Target, a two-component system histidine kinase from Halanaerobium (possibly a single domain): MKNQMINKLKNNIEIVEEKLKNYDPEQSNEIKQKNLNIIASALKTIYSYIEVSMGINDREVENIKIKYRNLDHQYKKLKKKLDNAPDDTKKNYLT

Starting antibody Fv: VH: QVQLVQSGAEVRKPGASVKVSCKASGDTLNYYRVSWVRQAPGQGLEWMGGIIIIFDYINYAQAFQGRVTITANESTSTAYMELSSLRSEDTAIYYCARNLRFSYGLLYWGAGTLVTVSS VL: DIQMTQSPSTLSASIGDRVTITCRASEGISNYLAWYQQKPGKAPKLLIYKASTLQSGAPSRFSGSGSGTDFTLTISSLQPDDFATYYCQQGYNNTKTFGGGTKLEIK

Modelled complex:
Amino acid sequence: MKNQMINKLKNNIEIVEEKLKNYDPEQSNEIKQKNLNIIASALKTIYSYIEVSMGINDREVENIKIKYRNLDHQYKKLKKKLDNAPDDTKKNYLT
Amino acid sequence: QVQLVQSGAEVRKPGASVKVSCKASGDTLNYYRVSWVRQAPGQGLEWMGGIIIIFDYINYAQAFQGRVTITANESTSTAYMELSSLRSEDTAIYYCARNLRFSYGLLYWGAGTLVTVSS
Amino acid sequence: DIQMTQSPSTLSASIGDRVTITCRASEGISNYLAWYQQKPGKAPKLLIYKASTLQSGAPSRFSGSGSGTDFTLTISSLQPDDFATYYCQQGYNNTKTFGGGTKLEIK
């Protein structure tokens, strides 16, 4: 059970890290939003692990909290930029 | 805005079991701790147990260990609490509640489900 | 399970009074302490979390303090709307125990 939670956590961290690393600002707003939704869902899973680990004084738990904050911050920057972007028809016009 | 919707009032005889459901409107419960809290007439709040649905991570209060079973359906985002071997002192309002975040407290509460155990 | 001892169980006070309610944990819980207000026939309402952080929408006359094992809820100037039952709850571990409650009554 604990190993299954850790594996799910690692998988979600990898999803966020890969999607952030490969985030392409030149893709359509639809594709960018789809990728940000995947990141958001994975971040919620990491958040749930932090909730499970409350009251545990463990260095690995603390490292995960730090990583969550960093990844969530990166996600929020990209989401804000996309929410403020012109729609895809205007973007194509301005090339 | 999160609203927790619980199943309706129940009447049971001693020795029976009861199962109460809890579902959020408009949002998922899956990523948060859902707690079950009861309150007998004129009495205080008792935390019975809780679940983090995405992990199937369940904890019970010592007083209820062995009589309470907490389950959930992740696909419907619904939590359940079943109390067995009912006694008259189990007559109470049973609440579900979702935490704010990071174990900061129970922000969203259901309206409660009255369970009456009558001989 | 961590035991939460709340005192007093009943408190009589007048409008305008400064009111203090205490909560003691059987072991250290850092600042993972919440306070709730409950009126008859209604679900509890989260008032304070992290021992001292006021929940959005709660009146500023409410304050919380403490860390470790000893915690205090203070109402600086009691208002008619404040006559209710108050509960503390620890969130430190995975069994989220409540205190026994304090019924605040009009004198």

The site was mostly helical, taking in M5, K8 and the stretch from S41 to V52, followed by M54 in a loop. Target residues carry no prefix, while H: and L: mark the antibody's heavy and light chains, each numbered sequentially. All structures and binding outcomes here were predicted, with no affinity measurements behind them. Each round was compared with the baseline, the best design up to that point.

## Round 1: L:N93I and L:N94Y

With L:N93I and L:N94Y in CDR-L3, the design ranked worse. L:N93 had only grazed M54, whereas L:N94 had hydrogen-bonded to the backbone of V52. The variant could not be placed reliably, so losing that bond was just one possible cause.

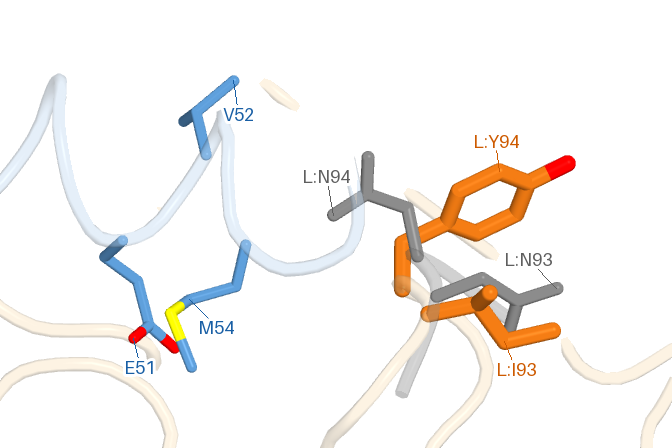
L:N94Y and L:N93I near E51, V52 and M54, with old side chains gray, new ones orange and target residues blue. In every panel, a dashed line is a polar contact in that particular model; only those that persist from model to model count as bonds in the text.

## Round 2: H:Y31I and H:Y57I

H:Y31I together with H:Y57I scored below the baseline. H:Y31 had hydrogen-bonded to S41 and lain against K44 and T45, while H:Y57 had covered V52. Isoleucine offers neither a hydroxyl nor a flat ring, which may have mattered, though the new binding geometry was uncertain.

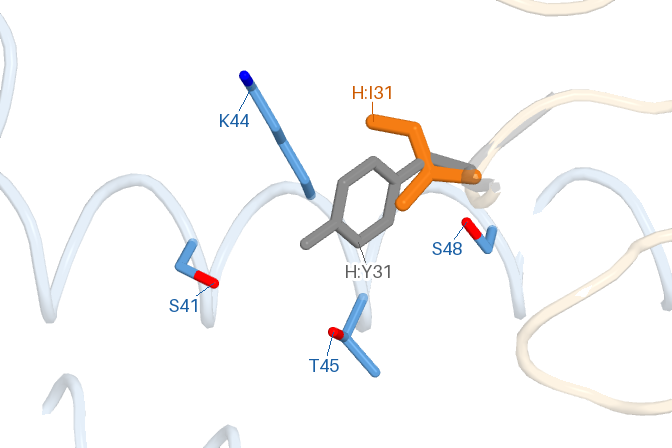
H:Y31I laid onto the earlier pose, with S41, K44, T45 and S48.

## Round 3: H:R33Y and H:F55S

The predicted effect of H:R33Y with H:F55S was negative. H:R33 had formed a salt bridge with E51, and H:F55 had nestled among M5, K8, S48, Y49 and V52. No dependable complex emerged, and losing either the charge or the hydrophobic ring could have been responsible.

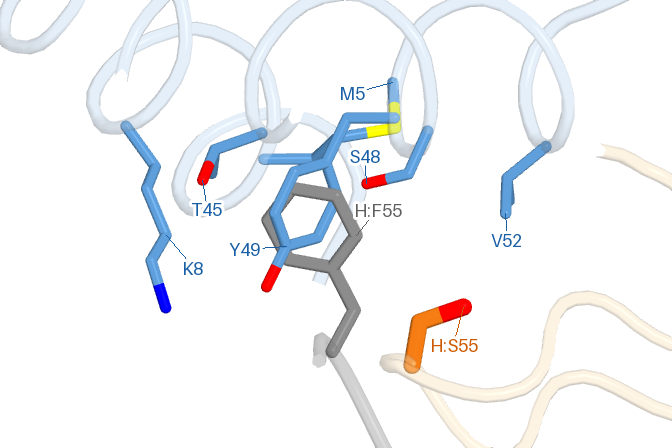
H:F55S with M5, K8, T45, S48, Y49 and V52.

## Round 4: H:R33L

H:R33L alone was predicted to destabilize the complex. Its placement was unresolved, but leucine cannot pair with a carboxylate, so the salt bridge to E51 was the likely loss.

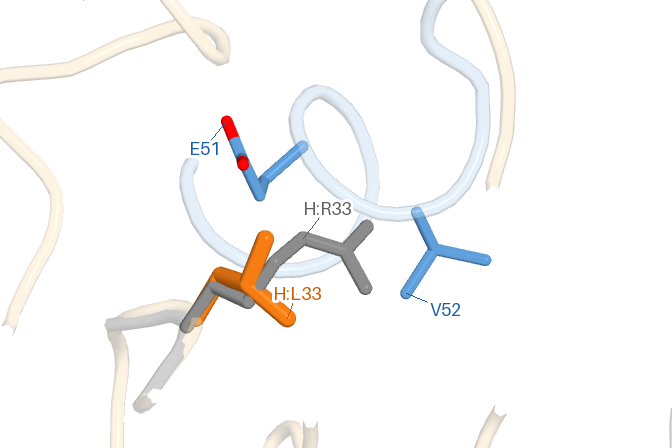
H:R33L laid onto the earlier pose, with E51 and V52.

## Round 5: H:N99W, H:L100G and H:S103E

The CDR-H3 swaps H:N99W, H:L100G and H:S103E ranked worse together. H:N99 and H:S103 had both hydrogen-bonded to E51, and H:L100 had brushed Y47. With bulk, flexibility and charge all changed and no trustworthy structure, no single swap could be blamed.

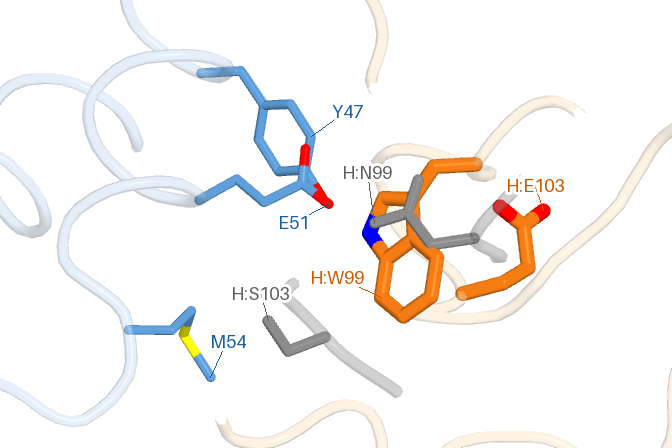
H:N99W and H:S103E with Y47, E51 and M54.

## Round 6: H:N99Q

H:N99Q was predicted to bind more tightly and became the baseline. Glutamine kept the hydrogen bond to E51, and nearby H:R101 gained a backbone hydrogen bond to Y47. The extra methylene may have let the amide reach E51 with the loop in a more comfortable position.

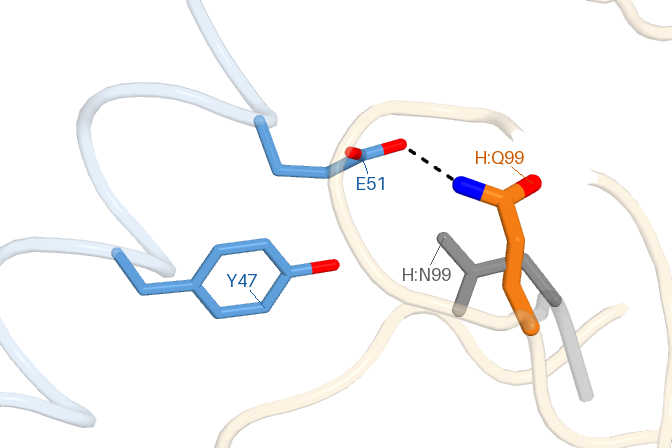
H:N99Q with Y47 and E51.

## Round 7: L:Y92N

L:Y92N scored above the baseline and was kept. Tyrosine had rested against G55, whereas asparagine made a backbone-to-backbone hydrogen bond with it, although H:R101 lost its backbone bond to Y47. The smaller side chain perhaps helped the two main chains meet.

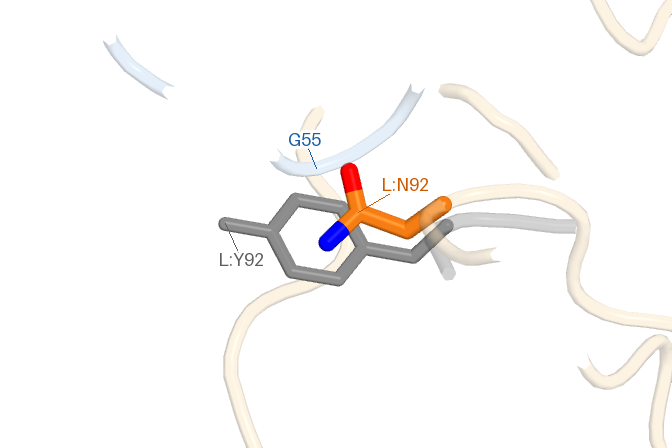
L:Y92N beside G55.

## Round 8: H:R33L and L:N93G

Combining H:R33L with L:N93G gave weaker predicted binding. Glycine skimmed M54 much as asparagine had, but leucine made no lasting contact in place of the E51 salt bridge. H:I52 also lost its packing on E51, H:S103 a hydrogen bond to it, and H:Y32 its packing on Y47. This suggested that the arginine helped organize its surroundings.

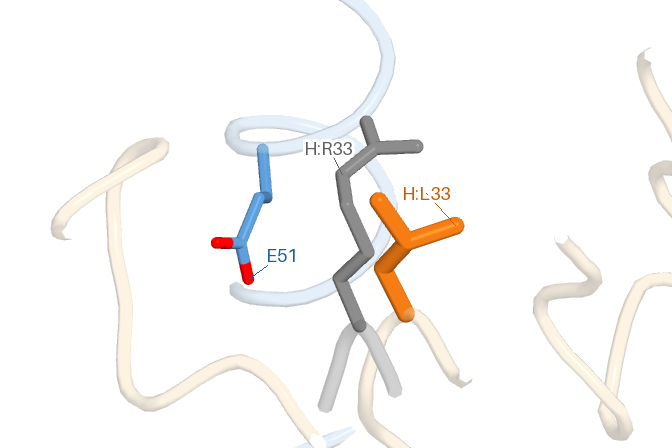
H:R33L beside E51.

## Round 9: H:F102R

H:F102R ranked far worse. The phenylalanine had sat against Y47, I50 and Y68, with its backbone hydrogen-bonded to E51. The variant found no convincing position, plausibly because a charged, flexible side chain suited this hydrophobic patch poorly.

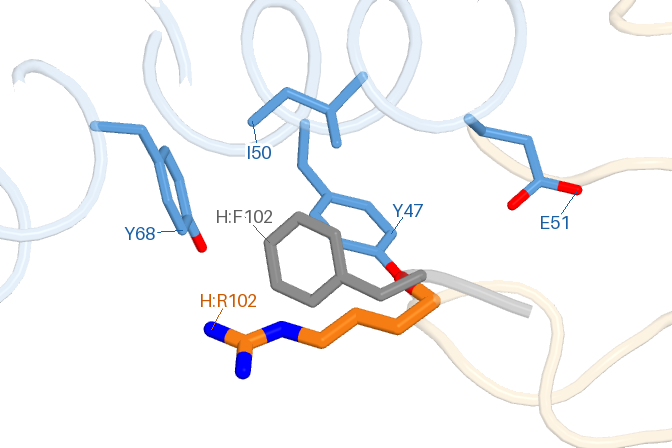
H:F102R with Y47, I50, E51 and Y68.

## Round 10: H:R33K and H:R101N

For H:R33K with H:R101N, the predicted effect was strongly negative. H:R101 had lain against Y47 and hydrogen-bonded to Y68, despite the like charge of K76 nearby. Asparagine may have been too short for that role, and lysine may have paired with E51 less well than arginine. The model was too uncertain to tell.

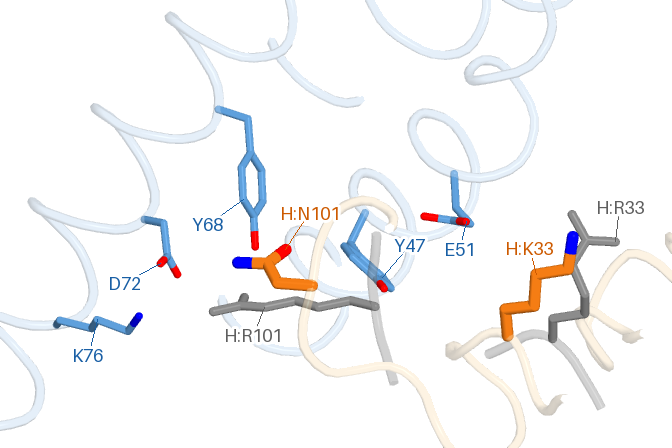
H:R101N and H:R33K with Y47, E51, Y68, D72 and K76.

## Round 11: H:Y32H, H:Y57F and L:K96A

H:Y32H, H:Y57F and L:K96A together scored far below the baseline. H:Y32 had contacted Y47, H:Y57 had covered M5 and V52, and L:K96 had formed a salt bridge with E51. Removing the lysine was the most drastic chemical change, but it was not tested alone and the variant's placement was unreliable.

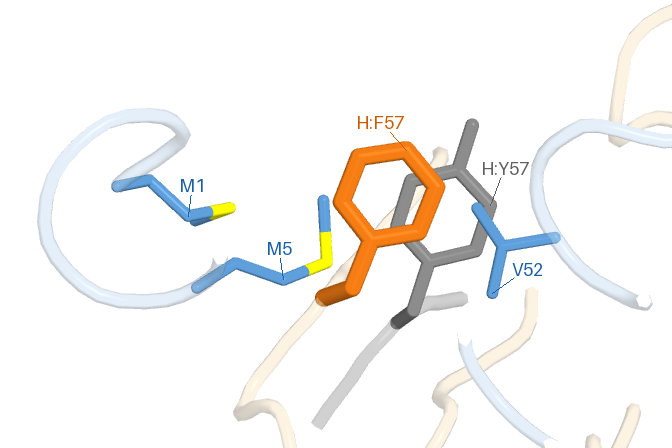
H:Y57F with M1, M5 and V52.

## Round 12: H:R33L, L:N92Y and L:N93G

H:R33L, L:N92Y and L:N93G were predicted to destabilize the complex severely. This repeated round 8 while restoring the tyrosine beside G55. No clear binding mode remained, consistent with giving up the E51 salt bridge and disturbing the G55 backbone bond at once.

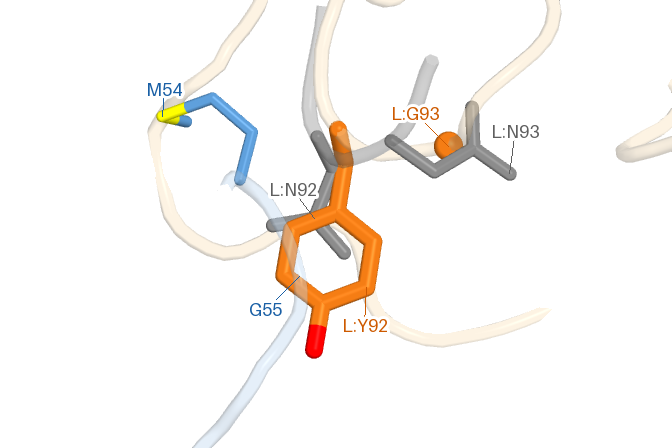
L:N92Y and L:N93G laid onto the earlier pose, with M54 and G55.

## Round 13: H:L100G

H:L100G by itself ranked far worse. The leucine had no persistent target contact, so contacts did not explain the result. Glycine may have loosened CDR-H3 or removed its internal support, and the variant could not be positioned with confidence.

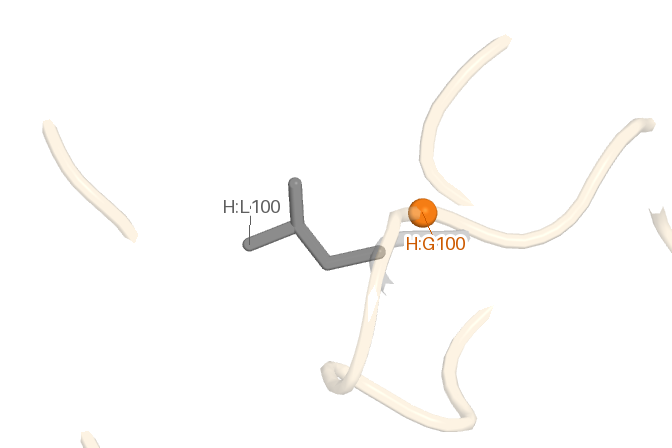
H:L100G, with no target residue close enough to draw.

## Round 14: L:N93K

L:N93K was predicted to bind more weakly. Lysine lost the faint contact with M54, while L:N92 lost its G55 backbone bond and L:K96 its E51 salt bridge. The cost apparently came from unsettling neighbors in CDR-L3.

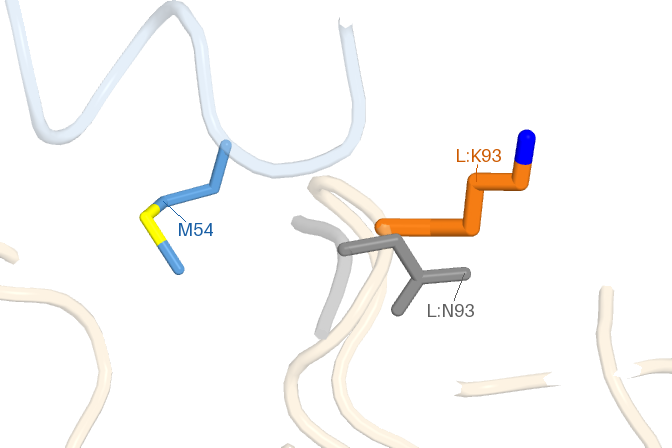
L:N93K near M54.

## Round 15: H:R33H

H:R33H scored far below the baseline. Histidine is shorter than arginine and mostly neutral, so it probably could not sustain the salt bridge to E51. The prediction gave no credible arrangement in which to check this.

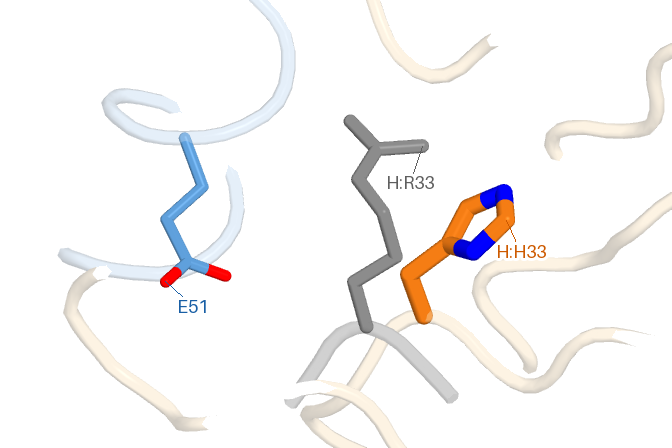
H:R33H beside E51.

## Round 16: H:I58T and L:G91L

H:I58T with L:G91L was predicted to stabilize the complex, and both were carried forward. Position H:58 made no sustained target contact before or after, and L:91 still only brushed M54. Elsewhere, H:Y32 gained a hydrogen bond to Y47, H:R33 packing on E51, and H:F55 packing on V52. The benefit looked indirect and could not be assigned to either swap.

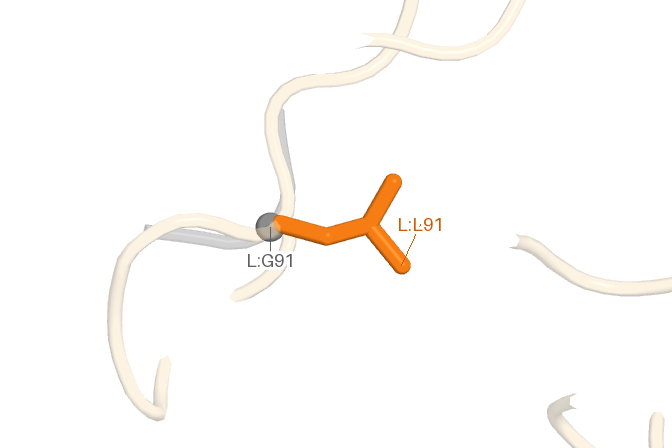
L:G91L, with no target residue close enough to draw.

## Round 17: H:I54V

The predicted effect of H:I54V was negative. Isoleucine had pressed against T45 and S48, whereas valine only grazed K8 and S48, and H:F55 slipped off V52. Losing a methyl group seemingly left CDR-H2 less snug in this setting.

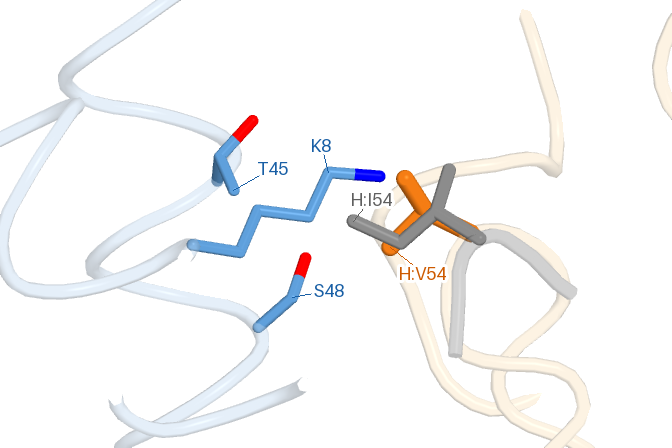
H:I54V with K8, T45 and S48.

## Round 18: H:I52F, H:I54V and H:S103E

H:I52F, H:I54V and H:S103E together ranked better and were kept. H:F52 added S48 to the packing on E51 and V52, while H:V54 touched T45 and made a backbone hydrogen bond to K8. H:E103 gave up serine's contacts with E51 and M54 to lie against Y47 and hydrogen-bond to it. H:Y32 shifted from Y47 to K44, H:Y31 gained packing on S41, and H:R33 lost its packing on E51.

Valine had ranked worse alone, and glutamate had been part of a losing set, so context evidently mattered. The larger ring may have compensated for the smaller valine, but no variant isolated it.

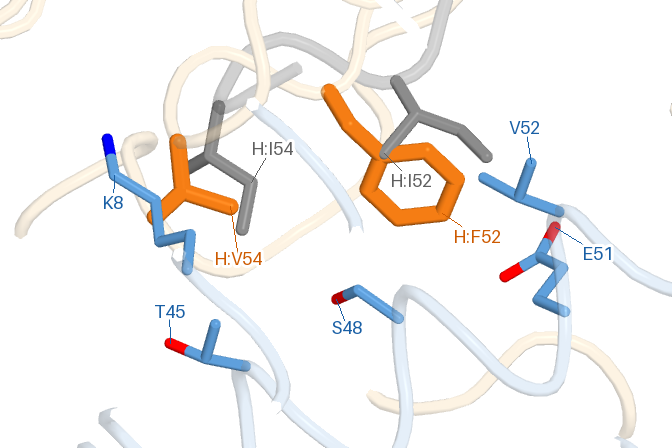
H:I52F and H:I54V with K8, T45, S48, E51 and V52.

## The resulting design

The round 18 design was the best overall: VH: QVQLVQSGAEVRKPGASVKVSCKASGDTLNYYRVSWVRQAPGQGLEWMGGIFIVFDYTNYAQAFQGRVTITANESTSTAYMELSSLRSEDTAIYYCARQLRFEYGLLYWGAGTLVTVSS VL: DIQMTQSPSTLSASIGDRVTITCRASEGISNYLAWYQQKPGKAPKLLIYKASTLQSGAPSRFSGSGSGTDFTLTISSLQPDDFATYYCQQLNNNTKTFGGGTKLEIK

It carried H:I52F, H:I54V, H:I58T, H:N99Q, H:S103E, L:G91L and L:Y92N. It ranked far better than the start, with moderate confidence in its predicted interface.

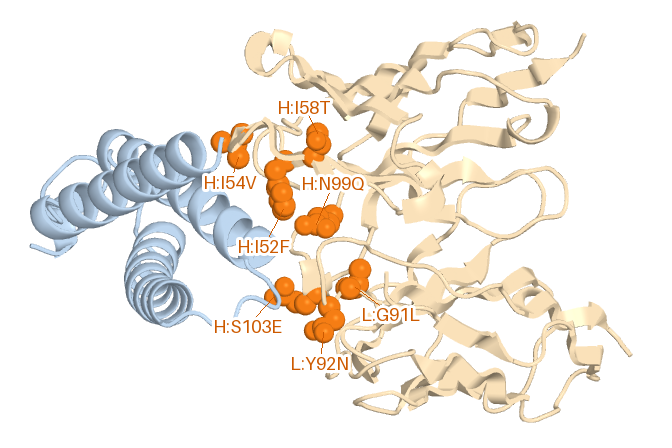
The final complex, with the target pale blue, the binder pale orange and side chains changed from the start as orange spheres.

## What the target wants

The predictions favored surrounding E51 with positive charge and hydrogen-bond donors: arginine at H:33, lysine at L:96 and glutamine at H:99. Every design replacing H:R33 ranked worse, including one with lysine, although that swap was not tested alone.

On the hydrophobic surfaces they favored aromatic rings: H:F102 against Y47, and H:F52, H:F55 and H:Y57 across M5, S48, Y49 and V52. Around these, the best model placed tyrosines at H:31 and H:32 along S41 and K44, H:R101 and H:E103 against Y47, and L:N94 at the V52 backbone. Asparagine was preferred to tyrosine at L:92. Many of these positions were changed only in groups, so their individual importance remained uncertain.

The predictions argued against an uncharged residue at H:33, arginine at H:102, glycine at H:100, lysine at L:93, and shortening H:54 on its own. Even residues with little or no target contact mattered, probably by holding the binding loops in shape.